Side-chain changes in a minibinder for a putative pre-16S rRNA nuclease

The binder covers a surface of the target, a putative pre-16S rRNA nuclease from Chloroflexota, where a loop and an exposed strand lie beside helices that mix charged and nonpolar side chains. The binder is an 86-residue miniprotein that meets this surface with its second helix and three strands. All structures and outcomes here are model predictions, so experiments might show different effects on binding.

Target sequence: MARTLALDIGNRRIGAAVSDVTKLIARPLCVIDRQREDAVARVIALVAEHEADEVVVGLPLHADGNLSEQARQVQAFVEALGARLGVPIRWVDERYTTQDARRVLAEVRRRKQPDHDDAIAAAVILQRYLDERVGGARSSPAIIHRP

Starting binder: MLSLDELFEEYLDGVYGDLDFSPSQKKQLPRLLRIVRDIFLENNPDDDPSVELEIWPIENGDYRGIVGQYDKDGNQIDLLIFKIRQ

Co-folded model of the target and the binder:
Amino acid sequence: MARTLALDIGNRRIGAAVSDVTKLIARPLCVIDRQREDAVARVIALVAEHEADEVVVGLPLHADGNLSEQARQVQAFVEALGARLGVPIRWVDERYTTQDARRVLAEVRRRKQPDHDDAIAAAVILQRYLDERVGGARSSPAIIHRP
Amino acid sequence: MLSLDELFEEYLDGVYGDLDFSPSQKKQLPRLLRIVRDIFLENNPDDDPSVELEIWPIENGDYRGIVGQYDKDGNQIDLLIFKIRQ
Repeated sequence: MARTLALDIGNRRIGAAVSDVTKLIARPLCVIDRQREDAVARVIALVAEHEADEVVVGLPLHADGNLSEQARQVQAFVEALGARLGVPIRWVDERYTTQDARRVLAEVRRRKQPDHDDAIAAAVILQRYLDERVGGARSSPAIIHRP
Repeated sequence: MLSLDELFEEYLDGVYGDLDFSPSQKKQLPRLLRIVRDIFLENNPDDDPSVELEIWPIENGDYRGIVGQYDKDGNQIDLLIFKIRQ
């Protein structure tokens, strides 16, 4: 049994979340400050530390399906990561925020968590991926990178 | 706020009238709460942490659950998110 690591990749900060070993539960993990450390190396270390067998990444597309400017920057990071990472990278389409996702964010932000927003966003990405992976008929997630 | 043991007993003993769990969901919930318990005890092995559970209906008869773990001052130590499938 292995975990899934999820990333919410921003220009300055990357939120990270990890699943339990059964891939049922999503947990916010940390925030990587890209200006203070080598973010690719930190992600590789997190994958090893948590024994993740896959990485999922949120891909912020425009509503019409075109790449946003942030999505292009995410793609650049994923290319750099994929050159060194030994597990597949998959993406989660972020175009349509569901009412469930908004409620999760609202409930977790209500309490004393002012500095964890990016890690929580990564956990929402992870939760959406895990929801689609388990259960009946669903299409396979798109693979961004295969080692 | 509930202790972890109180959370376990409250939800394992049954569903109070707000939640209409299927037979499959009634089997899933003890497993999910056991995983939650193991994770939270790893964080604080000395005592039951204070926890808050929120569960709400989502699409297709499924439920969303979130569980927060809190210290004695009310600061969130950890957060877990899961789905209870019909």

Each variant is built on and compared with the best design so far, initially the starting binder. Changes are always in the binder and carry forward only when the variant comes out ahead.

1. What does I81S do in the binder's third strand? It is predicted to be very harmful. Binder Ile81 makes a backbone-to-backbone hydrogen bond with target Ala26 and rests its side chain against Gln127. With serine, the model cannot place the binder reliably. Serine has the same backbone groups, so the likely problem is the loss of a nonpolar, strand-favoring side chain that holds this pairing in place.

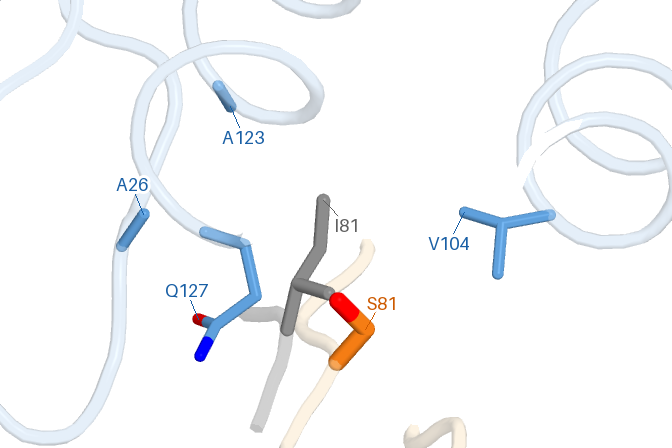
I81S near target Ala26, Val104, Ala123 and Gln127, with the old side chain gray, the new one orange and target residues blue. In every panel, a dashed line is a polar contact in that particular model; the description keeps to bonds found in a majority of the models.

2. How does L32H/I35R, in the second helix, fare? It underperforms in silico. Binder Leu32 lies against target Leu24 and Ile25, whereas histidine reaches only Leu24. Ile35 touches target Asp20 and Ile25; arginine keeps the Ile25 contact and forms a salt bridge with Asp20. Polar side chains may cover this greasy loop poorly despite the new charge pair, though either change could be responsible.

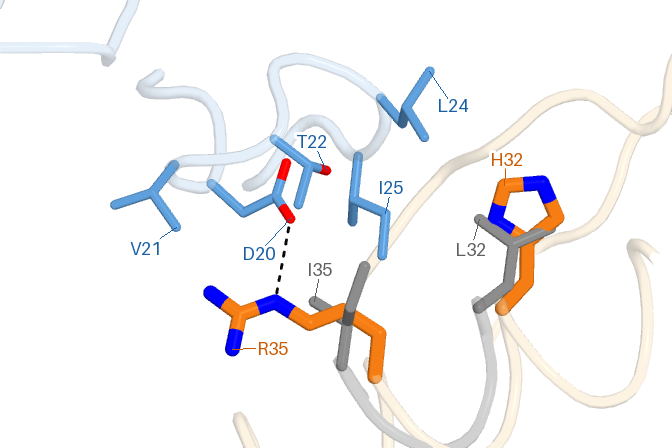
L32H/I35R beside target Asp20, Leu24 and Ile25.

3. What happens with N44H, in a binder loop? It is predicted to be harmless, with no gain either. Neither asparagine nor histidine stays in contact with the target. Elsewhere, binder Leu32 slips off target Leu24 and binder Phe82 off Ile25, which suggests that these individual contacts are dispensable.

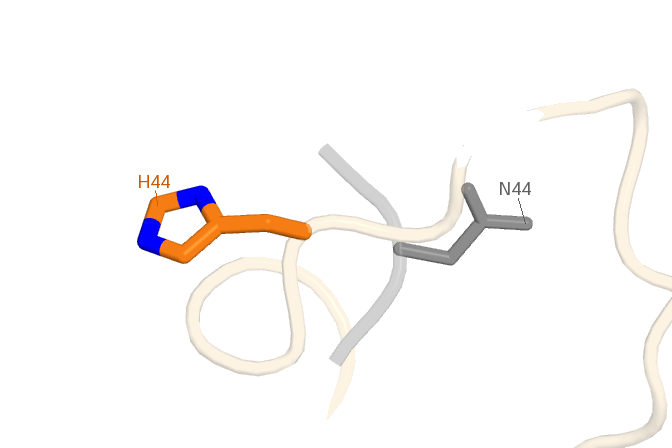
N44H, with no target residue close enough to be drawn.

4. And V36L, in the second helix? Predicted binding is essentially unchanged. Binder Val36 only grazes target Ile25, and the longer leucine settles against it. At the same time, binder Leu32 loses Leu24 and Ile25, and binder Ile35 loses Asp20. The extra bulk seems to redistribute contact along the helix without improving the fit.

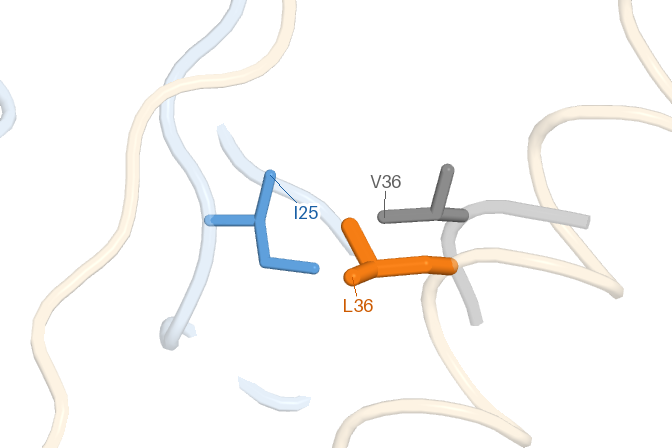
V36L next to target Ile25.

5. What comes of R64Y/D78S, in the second and third strands? The pair is predicted to weaken binding. Binder Arg64 lies against target Asp100, Val104 and Gln127 and forms salt bridges with Asp100 and Asp131; tyrosine retains only the packing. Binder Asp78 pairs with target Arg27, which serine hardly reaches. The binder shifts, its Trp56 loses a hydrogen bond to Asp100, and its Lys83 and Arg85 form salt bridges with Asp131. With so much altered, neither change can be singled out.

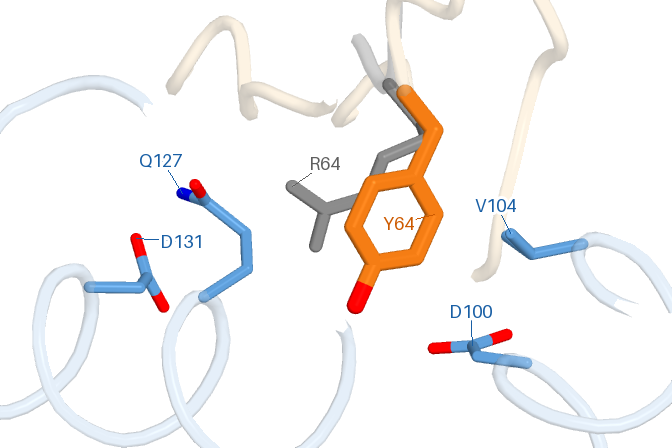
R64Y among target Asp100, Val104, Gln127 and Asp131.

6. Does L33M, in the second helix, matter? It makes no appreciable predicted difference. Neither leucine nor methionine has a lasting contact with the target, and exchanging nonpolar side chains of similar size plausibly leaves the helix undisturbed.

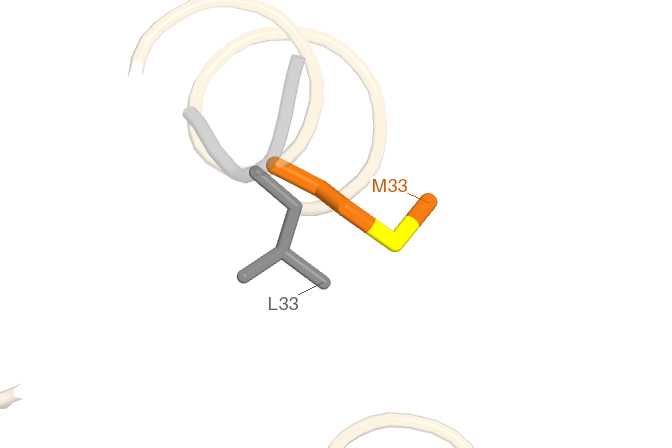
L33M, with no target residue near enough to appear.

7. What is the effect of I39K/I58K? The result is a large predicted loss. Binder Ile39, in the second helix, only brushes target Asp20 and Arg27. Lysine presses against Arg27, putting like charges together, and binder Asp78 loses its salt bridge to that arginine. In the first strand, Ile58 touches target Asp100, while Lys58 pairs with Asp131 instead. The disturbance around Arg27 is a plausible cause, although the second lysine may contribute.

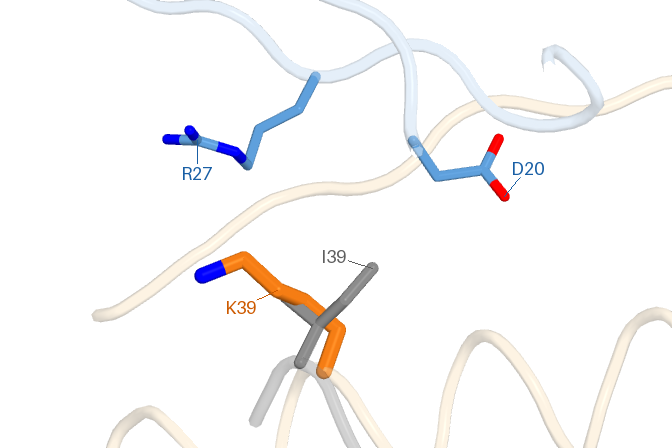
I39K beside target Asp20 and Arg27.

8. How about R64Y/K83I, in the second and third strands? This combination is expected to hurt. Tyr64 now touches only target Asp100, giving up arginine's salt bridges and its contacts with Val104 and Gln127. Binder Lys83 lies against Asp131, and isoleucine touches Gln127 as well, but binder Ile81 loses Gln127. Binder Trp56 loses its hydrogen bond, and binder Asp62 comes close to the like-charged Asp131. Tyrosine may fit poorly at 64, though neither variant tests it alone.

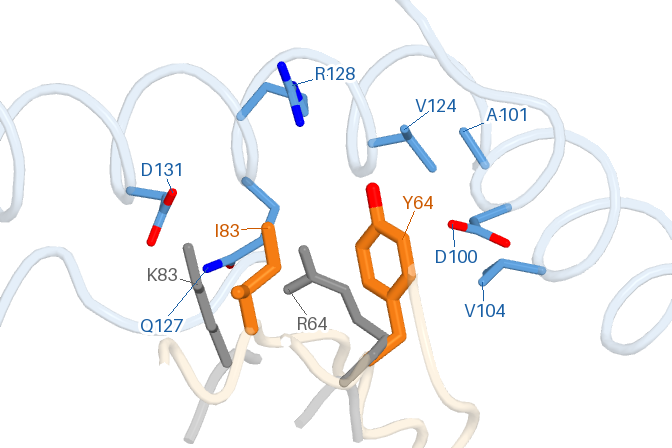
R64Y/K83I near target Asp100, Val104, Gln127 and Asp131.

9. What does R31I/R64N do? It performs about as well in silico as the best design so far. Binder Arg31, in the second helix, skims target Thr22 and Leu24, and isoleucine makes no lasting contact. Asn64 loses all of arginine's contacts, and Trp56 again loses its hydrogen bond. Binder Asp62 approaches target Asp131, while binder Lys83 and Arg85 form salt bridges with it, as they do in variant 5. The contacts do not fully explain this tolerance, but losing Arg64's salt bridges seems insufficient to explain the tyrosine results.

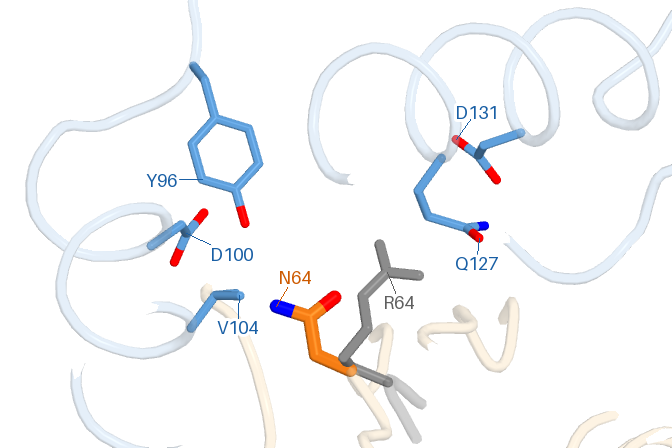
R64N facing target Asp100, Val104, Gln127 and Asp131.

10. How do the smaller side chains of W56Y/F82L perform? They bring a predicted loss. Binder Trp56, in the first strand, spreads over target Arg103, Val104 and Glu107 and hydrogen-bonds to Asp100. Tyrosine keeps only Arg103 and Glu107, and binder Ile58 and Arg64 stop packing against Asp100. Leu82, in the third strand, touches target Ile25 just as phenylalanine does. Other contacts come and go farther away. Reduced coverage of the target helix is the likelier cause, though it is not isolated.

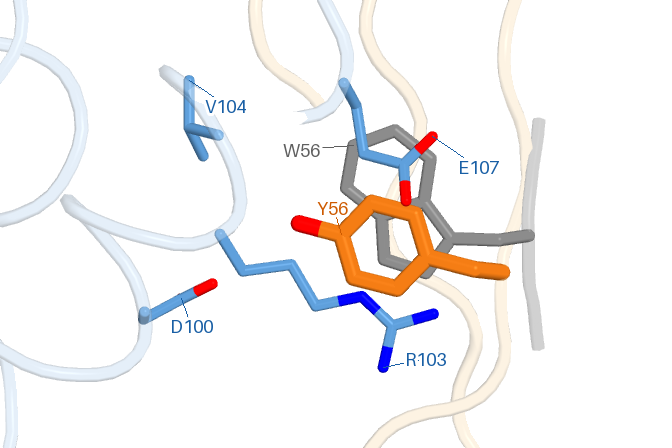
W56Y against target Asp100, Arg103, Val104 and Glu107.

11. What follows from D78P, in the third strand? It is predicted to be harmful. Binder Asp78 lies against target Arg27 and forms a salt bridge with it, whereas proline has no stable target contact. Binder Leu32 also loses Leu24. Serine at 78 likewise appears in a variant that underperforms in silico, so the negative charge probably matters, although proline may also distort the strand.

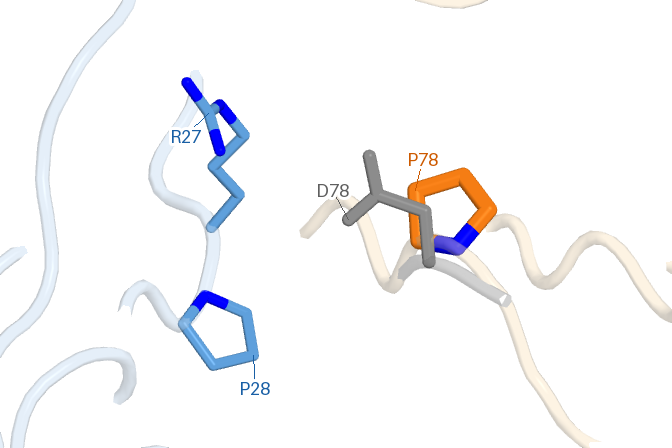
D78P next to target Arg27 and Pro28.

12. What about E52Y, in the first strand? The predicted effect is neutral. Binder Glu52 forms a salt bridge with target Arg111, and tyrosine packs against the same residue. Binder Leu32 loses its loop contacts and Asp78 stops packing against Arg27. Aromatic rings often stack well with arginine, so one interaction may simply substitute for the other.

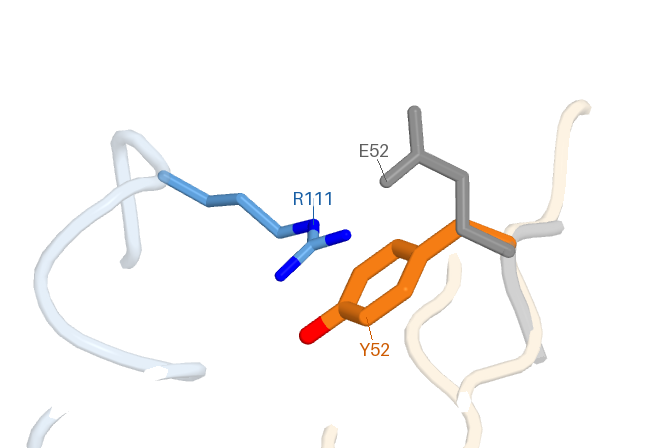
E52Y beside target Arg111.

13. How does the third strand respond to L79K/K83W? The changes are predicted to weaken binding severely. Binder Leu79 sits against target Pro28 and Val108, and binder Lys83 against Asp131, but the variant has no dependable modelled placement. A charge on the nonpolar Pro28 and Val108 patch would be costly, and a bulky tryptophan could crowd Asp131. Either or both may be to blame.

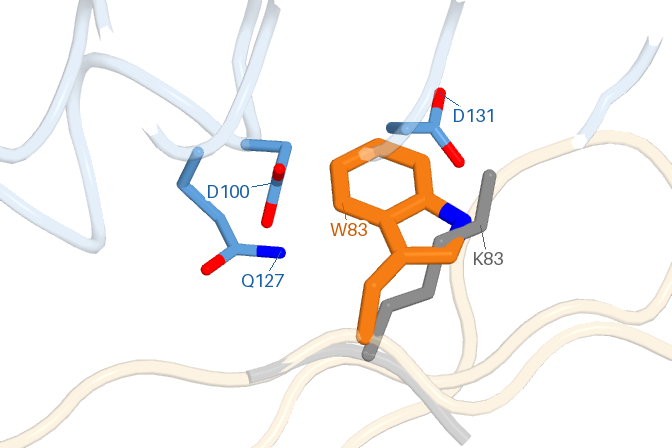
K83W near target Asp100, Gln127 and Asp131.

14. What does L79V do in the same strand? It outperforms the starting binder in silico. Valine keeps leucine's contacts with target Pro28 and Val108. Binder Ile81 now also reaches target Val104, while binder Arg64 stops packing against Asp100. Valine remains nonpolar, is shorter and favors strands, so it may let this strand seat more snugly. L79V is carried forward in the new best design so far.

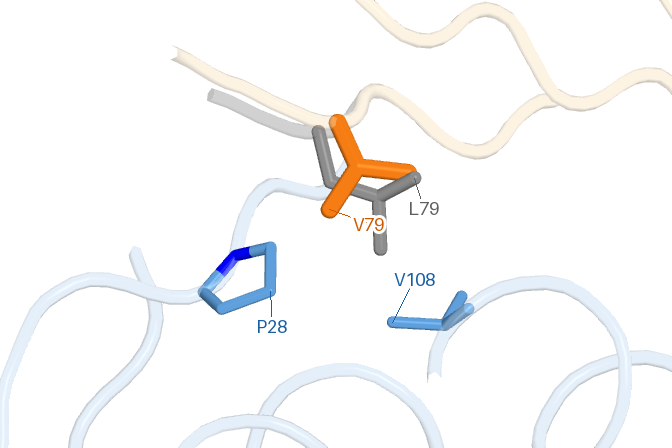
L79V against target Pro28 and Val108.

15. What happens when I66L is made in the second strand? It is expected neither to help nor to hurt. Binder Ile66 touches target Val104 and Glu107, and leucine does the same. The site appears indifferent to the branching of these equally sized side chains, and isoleucine stays.

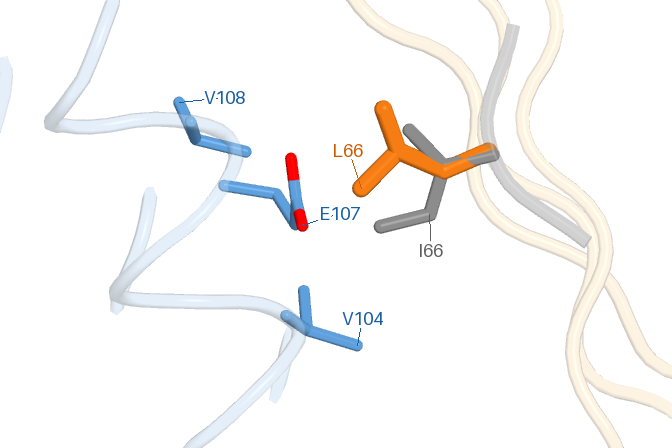
I66L near target Val104, Glu107 and Val108.

16. How does V36S/R85F compare? It gives a predicted gain. Serine at 36 grazes target Ile25, as valine does. Binder Arg85, in the terminal loop, touches target Asp131 and hydrogen-bonds to the backbone of Leu130 and Asp131. Phenylalanine gives up that bonding and lies against Asp131 and Val134. A ring on nonpolar Val134 may be worth more than exposed hydrogen bonds that compete with water, but serine could also contribute. Both changes join L79V in the best design so far.

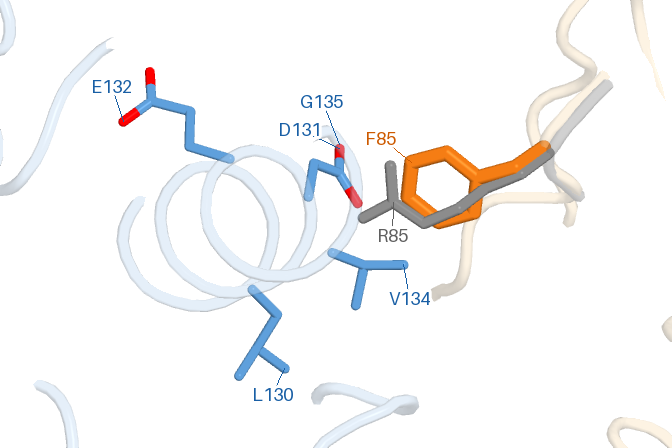
R85F near target Leu130, Asp131 and Val134.

17. What is the result of R31Y, in the second helix? Binding is predicted to stay about the same. Binder Arg31 passes lightly by target Thr22 and Leu24, while tyrosine rests on Leu24. Together with the tolerated isoleucine in variant 9, this suggests a peripheral position where added contact earns little. Arginine is retained.

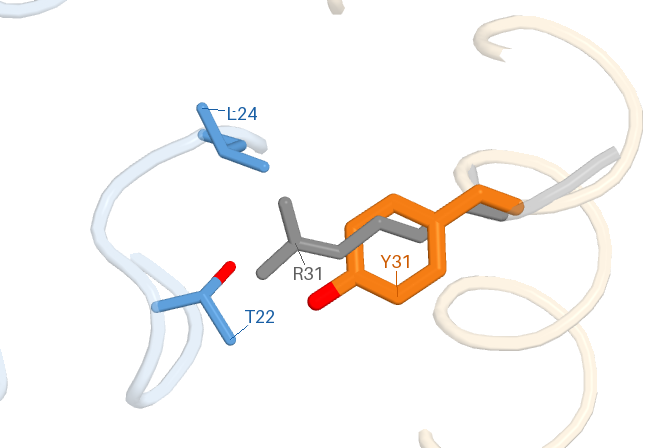
R31Y beside target Thr22 and Leu24.

18. How does I35K/L80M turn out? It is expected to hurt. Lysine keeps binder Ile35's contacts with target Asp20 and Ile25 and adds a salt bridge to Asp20. Methionine, in the third strand, touches Ile25 and Arg27 as Leu80 does. However, binder Ile39 loses Ile25, and binder Asn43 and Asp78 stop packing against Arg27. As in variant 2, a positive charge at 35 accompanies a predicted loss, perhaps by unsettling nearby packing, though both variants contain a second change.

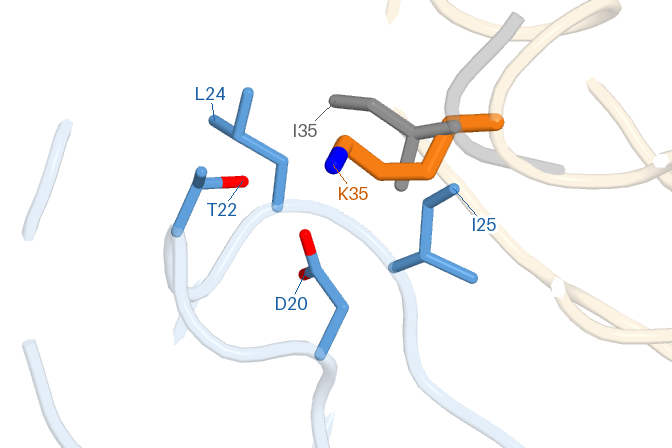
I35K among target Asp20, Thr22, Leu24 and Ile25.

19. What does I66L do with V36S/L79V/R85F already present? It is again predicted to be harmless without helping. Here binder Ile66 touches target Val104, while leucine touches Val108 instead. Trading one valine for another seems an even exchange, and the change is not kept.

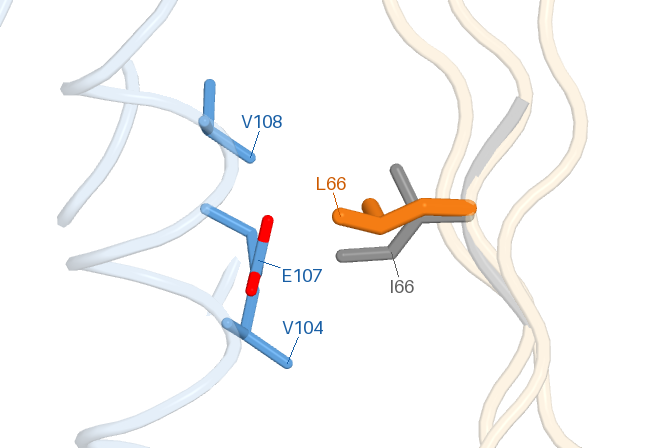
I66L alongside target Val104, Glu107 and Val108.

The best design overall carries V36S/L79V/R85F. It far outperforms the starting binder in silico, and its interface is predicted with confidence.

Final binder: MLSLDELFEEYLDGVYGDLDFSPSQKKQLPRLLRISRDIFLENNPDDDPSVELEIWPIENGDYRGIVGQYDKDGNQIDVLIFKIFQ

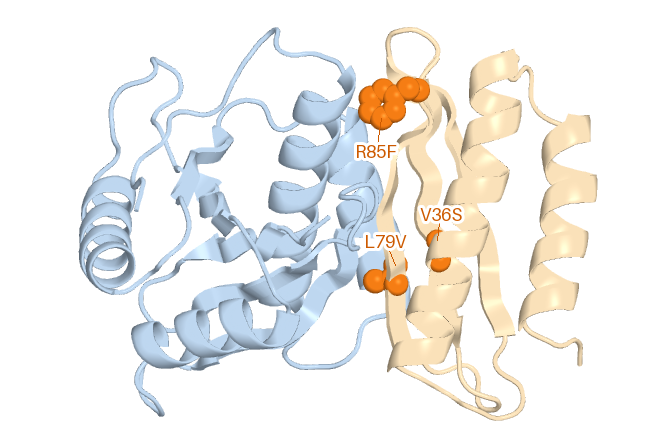
The whole final complex, with the target pale blue, the binder pale orange and the side chains that differ from the start as orange spheres.

Against this target, the predictions favor an interface anchored by the binder's third strand. Ile81 pairs with the backbone of target Ala26 and lays a nonpolar side chain against Val104 and Gln127. Position 79 does best with a compact nonpolar residue, valine, on Pro28 and Val108, and position 78 appears to want an acid facing Arg27.

Around this anchor, evidence from paired changes favors nonpolar binder residues at 32, 35 and 80 near target Ile25, a broad tryptophan at 56 over Arg103 and Val104, and phenylalanine at 85 on Val134. Binder positions 31, 33, 36, 44, 52 and 66 tolerate the substitutions tried, and 64 accepts asparagine alongside R31I.

The predictions argue most directly against serine at 81 and proline at 78. Less certainly, they disfavor tyrosine at 56 or 64, positive charges at 35, 39 or 79, lysine at 58, and isoleucine or tryptophan at 83. A new salt bridge is no guarantee of a predicted gain here, and close nonpolar fit looks the more promising route.